A helical minibinder against bacterial arsenate reductase

The surface this binder covered on bacterial arsenate reductase was built around a helix rich in alanine, valine and leucine, bordered by loops and a short acidic stretch.

Target sequence: MRGMNTLATPSSSNAPVTVFGIPNCDTVKKARAWLTGQGVSHEFHDFKKLGVPVDQLPRWIAAIGWEPLLNRKGTTWRKLDEDSRAAVVGAVSASALMLAHPSVIKRPVVVWRDGRVTVGFDAASFSAHLP

Starting binder, 64 residues: MKLTKRELDKKVFRKILRLLEGPGALEAIRRYLRKYRKVKLSKNMRKAIRFILRYYRDAERRAR

A model of the two together, with the target as the first chain:
């Protein structure tokens, strides 16, 4: 994590937190409700409507790695054929899989105002990312 | 036996993932995809393929 003032300067003073995922996912709902309860505005990127943003994936993988980003416990991963699962061995193959099957990505992915990235919802972790 | 479009997507994707493991992945994948020029793969599959091809092109430029 950058040792910036929490203020790794966004291009505007009110740049929103961006939440990526599927709106009907329980964890996404909990994360968004938590942010709203803290008075934190955020934008939401719906994977099903907009697809996985190709330009964001390298950023997420650089920040948290490709392995933590994959939801290996979900039905999307389990429905893949075995050869496809075995072929996911690095950032490139994982990124290709995530683009081909967006639901394999753990949700939500959150890009914070300072550019830090988290996956999933944990209130203590989220609190550490507020100013 | 004829493959559905969904089954074709999966077959093509599996092959592409295997080609990523070998040397010359960019050329190998482009050569493989020539036989599917007239077949419309799903939108997500095409996005994944474009990502792979761009990644390897950028990696080749970095190695210079």
């Amino acid at each position: 994590m950058r040792g910036m003032n929490t203020l790794a300067t966004p291009s505007s003073s009110n740049a929103p937190v961006t939440v990526f995922g599927i709106p009907n996912c329980d964890t996404v709902k909990k994360a968004r409700a938590w942010l709203t309860g803290q008075g934190v505005s955020h934008e939401f990127h719906d994977f099903k409507k907009l697809g996985v943003p190709v330009d964001q994936l390298p950023r997420w993988i650089a920040a948290i790695g490709w392995e933590p980003l994959l939801n290996r416990k979900g039905t999307t991963w389990r429905k893949l054929d075995e050869d496809s699962r075995a072929a996911v061995v690095g950032a490139v193959s994982a990124s290709a899989l995530m683009l081909a099957h967006p639901s394999v990505i753990k949700r939500p992915v959150v890009v914070w105002r300072d550019g830090r990235v988290t996956v999933g919802f944990d209130a203590a972790s989220f609190s550490a990312h507020l100013p | 036996m004829k493959l559905t479009k969904r089954e074709l997507d999966k077959k093509v994707f599996r092959k592409i993932l295997r080609l990523l493991e070998g040397p010359g992945a960019l050329e190998a994948i482009r050569r493989y995809l020539r036989k599917y020029r007239k077949v419309k793969l799903s939108k997500n599959m095409r996005k994944a393929i474009r990502f792979i091809l761009r990644y390897y092109r950028d990696a080749e430029r970095r190695a210079r």

Binder helix 3 laid A48, F51, I52 and Y55 along target V92, S95, A96, L99 and A100, while helix 1 brought F13 against target A96, L97 and A100. All structures and binding effects here were computed, and none was tested experimentally. Each candidate was built on and compared with the reference, the best design up to that point.

The predicted verdict on F13→Y + F51→W was a greatly impaired binder. Both phenylalanines had rested on the central target helix, and the candidate found no reliable placement. An added hydroxyl or a larger ring may have fitted poorly there, but neither could be blamed alone.

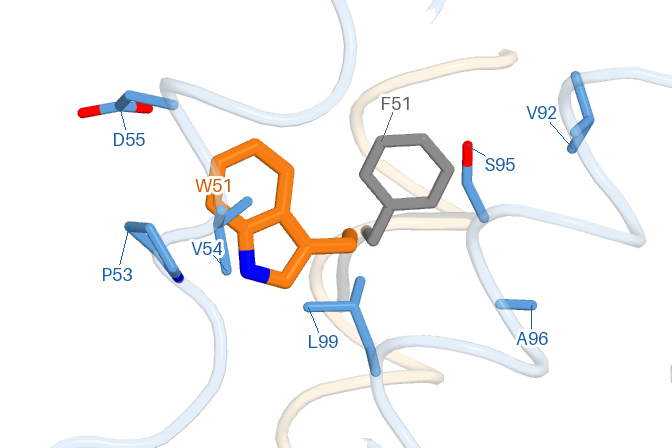
F51→W laid onto the earlier pose near target V92, S95 and L99, with the old side chain gray, the new one orange and target residues blue. The close-ups each come from a single predicted structure, whose polar contacts are dashed; a bond that most other predictions lack is treated as absent in the text.

R14→L was expected to weaken binding. The arginine had only grazed target D81 and S84, yet without it the docking became uncertain. Its positive charge probably suited this acidic edge.

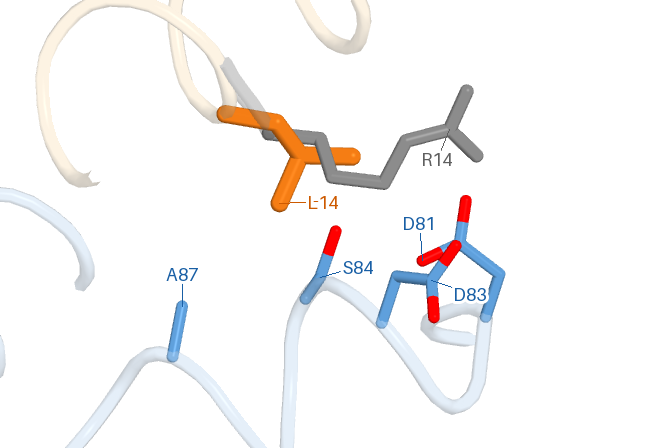
R14→L beside target D81, D83 and S84.

When it came to K10→L + M45→I, predicted binding got worse. Binder K10 had made no lasting contact, while M45 had leaned on target A100. With no trustworthy model of the complex, the cause stayed unresolved.

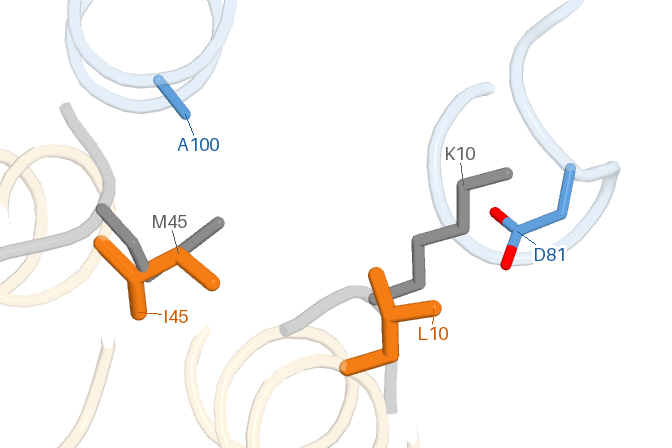
K10→L + M45→I with target D81 and A100.

With F51→M applied, computed binding went down. The ring had covered target V92, S95 and L99, and the candidate had no well-defined pose. Methionine is hydrophobic too, so the ring's flat, rigid shape probably mattered.

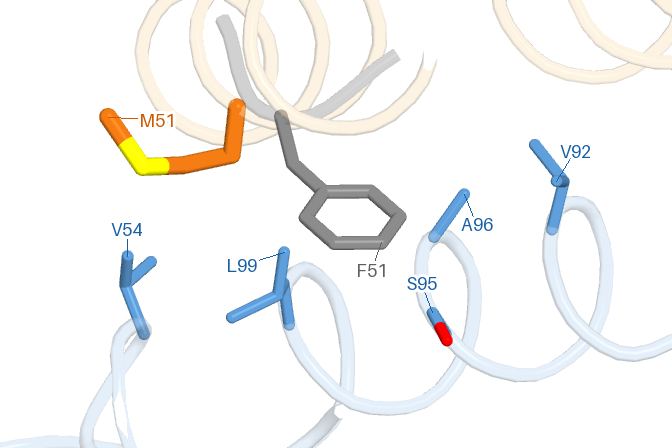
F51→M facing target V92, S95 and L99.

For M45→K, the predicted verdict was a much improved binder, and it became the reference. Where methionine had pressed on target A100, lysine merely brushed A100 and H101, and binder F13 lost target L97. These thinner contacts did not explain the gain, though a flexible, charged side chain may have suited a partly exposed rim.

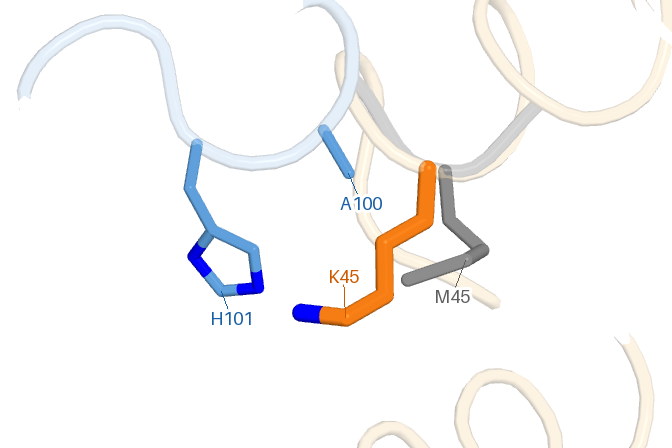
M45→K near target A100 and H101.

Y56→K + D58→N was expected to improve binding, and both mutations were carried forward. Neither helix 3 position held a steady contact before or after, although binder L17 gained target A87 and binder R14 lost some packing against target D81. The pair made the binder more positive, which may have helped indirectly.

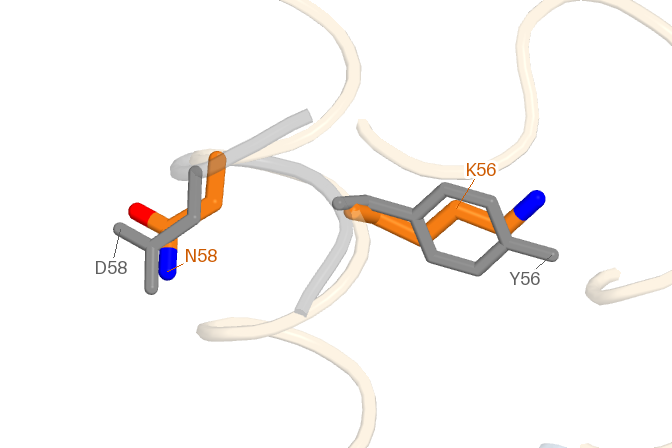
Y56→K + D58→N, with no target residue near enough to draw.

As for K47→I, modelled binding stayed about where it was, so the reference stood. The lysine had hydrogen-bonded to the backbone of target V52 and lain against V54 and L99. Isoleucine kept only L99, suggesting that the hydrogen bond was dispensable.

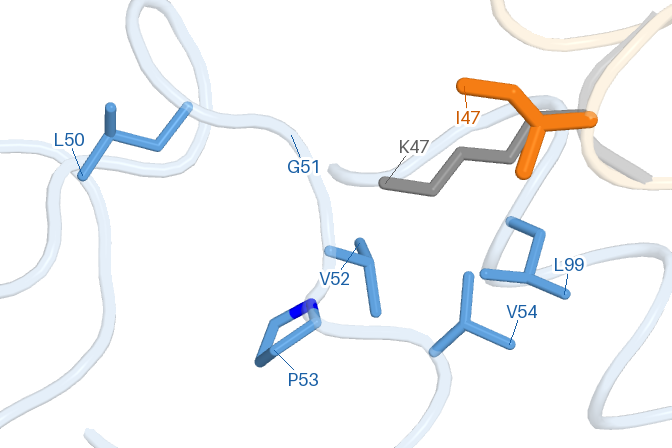
K47→I among target V52, V54 and L99.

With N44→F in place, predicted binding stayed roughly flat, and the mutation was not kept. The ring retained target A100 and P102 and added L50 and G51, but binder F51 lost target V92. One change may have offset the other.

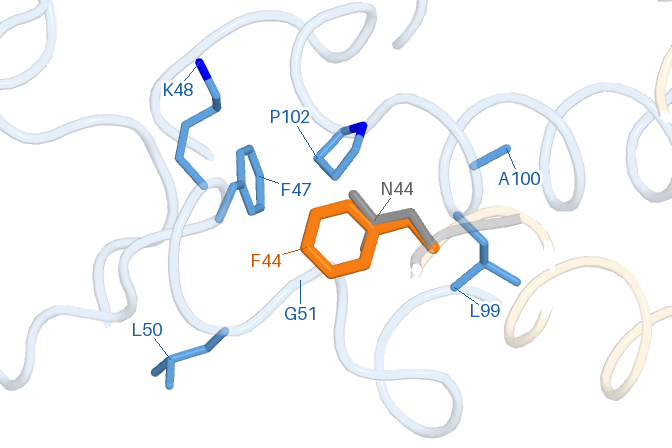
N44→F near target L50, G51, A100 and P102.

The computed verdict on K10→F was an impaired binder. This previously unengaged helix 1 position now reached target L80 and H101. Binder F13 regained target L97, and binder K45 settled on target A100 and hydrogen-bonded to H101. These added contacts left the decline unexplained.

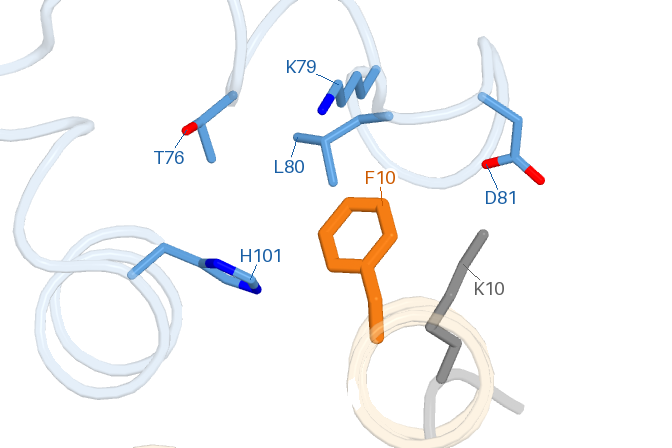
K10→F beside target L80 and H101.

Y55→W was expected to weaken binding. Tyrosine had touched target V92, and tryptophan spread onto A91 and S95 as well. Binder F51 meanwhile traded target V92 for V54 and P58, and binder N44 lost target P102, suggesting that the larger ring displaced helix 3.

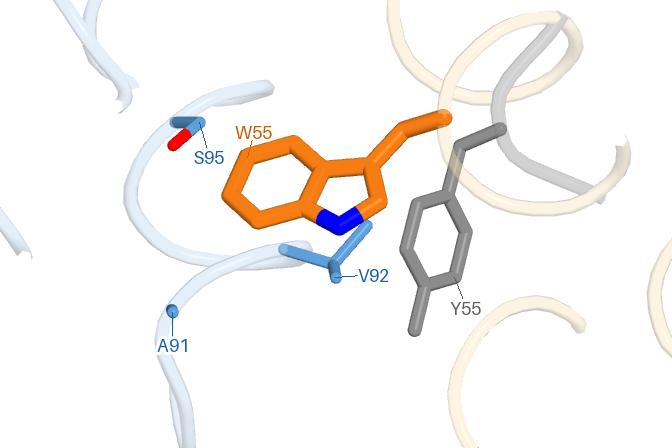
Y55→W against target A91, V92 and S95.

When it came to R14→K + I52→M, modelled binding got worse. Lysine preserved the salt bridge that arginine by now made with target D81, and methionine still sat on target A96. Elsewhere, binder L17 gained target S93 and binder N44 lost target P102. Nothing in this singled out either mutation.

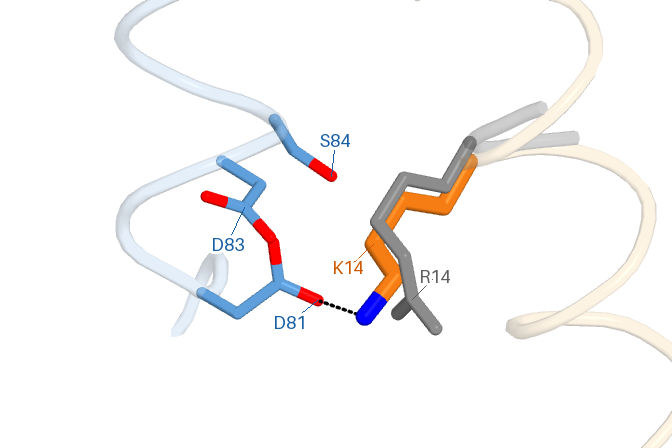
R14→K beside target D81, D83 and S84.

With F51→H applied, predicted binding fell sharply. Histidine gave up target V92, S95 and L99 and touched only V54, which binder K47 lost. A smaller, polar ring was presumably a poor partner for this greasy patch.

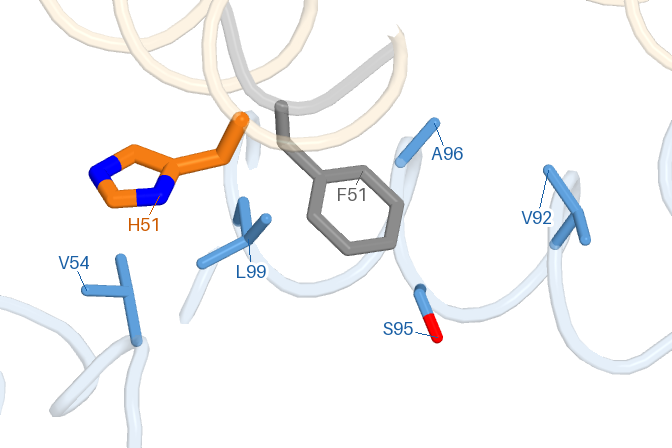
F51→H near target V54, V92 and L99.

For L20→A, the predicted verdict was an improved binder, and it became the reference. Leucine had rested on target V92 and S93, whereas alanine scarcely reached V92. Along helix 1, binder R14 gained target S84, binder L17 gained target S93, and binder E21 hydrogen-bonded to the backbone of target G90. Removing bulk apparently let this helix settle closer, outweighing packing lost by binder N44 and A48.

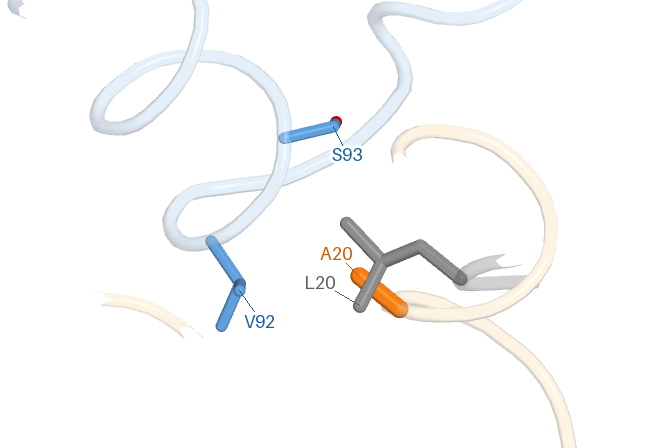
L20→A next to target V92 and S93.

E21→V + A48→Y was expected to weaken binding severely, and no dependable pose emerged. Valine could not replace the glutamate's hydrogen bonds to target G90 and S93, and tyrosine probably lacked room where alanine had met target A96. Either could have caused the loss.

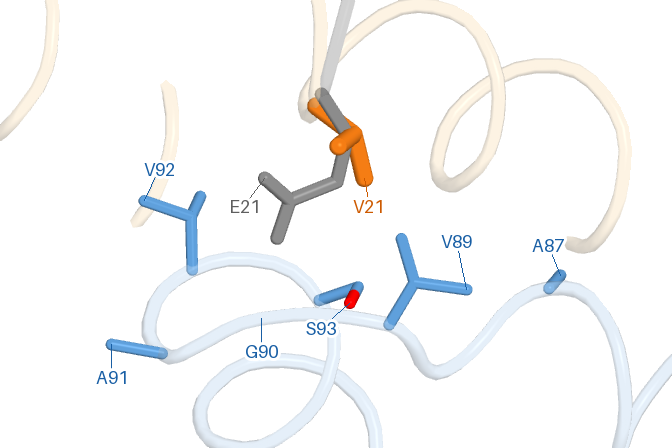
E21→V laid onto the earlier pose near target V89, G90 and S93.

As for N58→D, computed binding remained about the same, and the reference kept its asparagine. Neither side chain engaged the target. This reversal suggested that Y56→K had supplied most of the earlier pair's benefit.

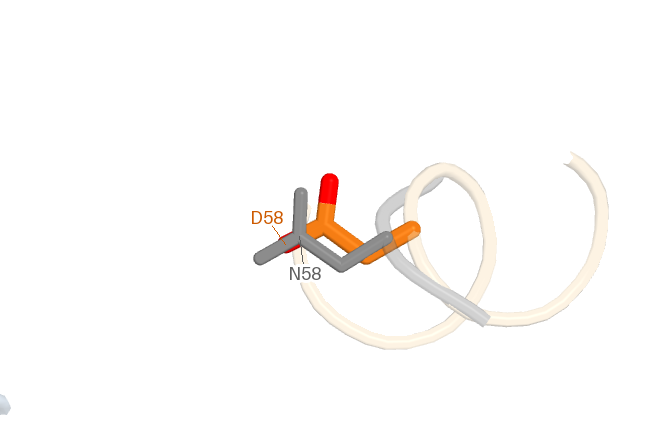
N58→D, with no target residue close enough to show.

With Y55→V applied, predicted binding stayed essentially flat, and tyrosine was retained. Valine only skimmed target V92, on which the ring had rested. The position seemed to tolerate shrinking better than enlargement.

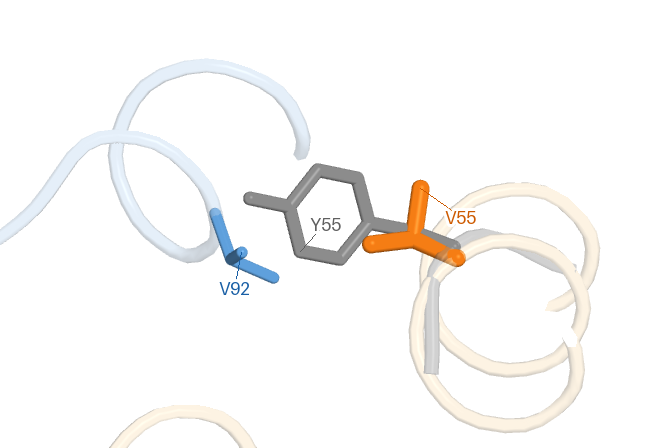
Y55→V beside target V92.

The modelled verdict on L17→R was a severely impaired binder. Leucine had nestled against target A87 and S93. Arginine hydrogen-bonded to the backbone of target S84 and lay across S93, A96 and L97, while binder K47 lost target L99. Burying a charge without an acidic partner probably cost more than the hydrogen bond returned.

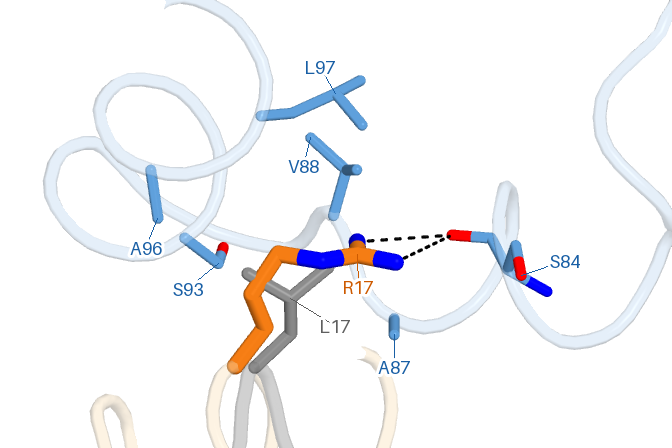
L17→R among target S84, A87, S93, A96 and L97.

The best design overall carried L20→A + M45→K + Y56→K + D58→N and was predicted to bind far better than the start. In its confidently modelled interface, binder K56 also reached target V92.

Final binder: MKLTKRELDKKVFRKILRLAEGPGALEAIRRYLRKYRKVKLSKNKRKAIRFILRYKRNAERRAR

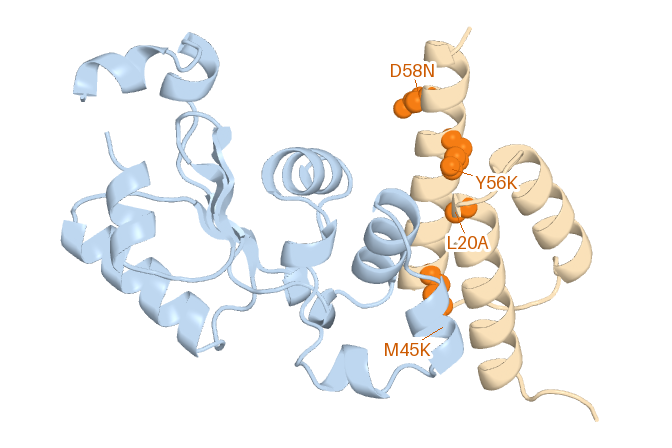
The whole final complex, with the target pale blue, the binder pale orange and the side chains that differ from the start as orange spheres.

The predictions favored a snug hydrophobic core over target V92, A96, L99 and A100, with phenylalanine at binder position 51 and, alongside it, leucine rather than arginine at 17. Binder F13, A48 and I52 belonged to that core, though they were only changed in pairs. At the edges, the favored binder had arginine at 14 facing target D81, a small residue at 20, lysine at 45 and probably at 56, and probably a hydrogen-bonding glutamate at 21. Binder positions 44, 47 and 58 tolerated the substitutions tried, and 55 accepted valine. The predictions argued against a polar or flexible replacement at 51, tryptophan at 55 and phenylalanine at 10, and against assuming that more contacts meant tighter binding.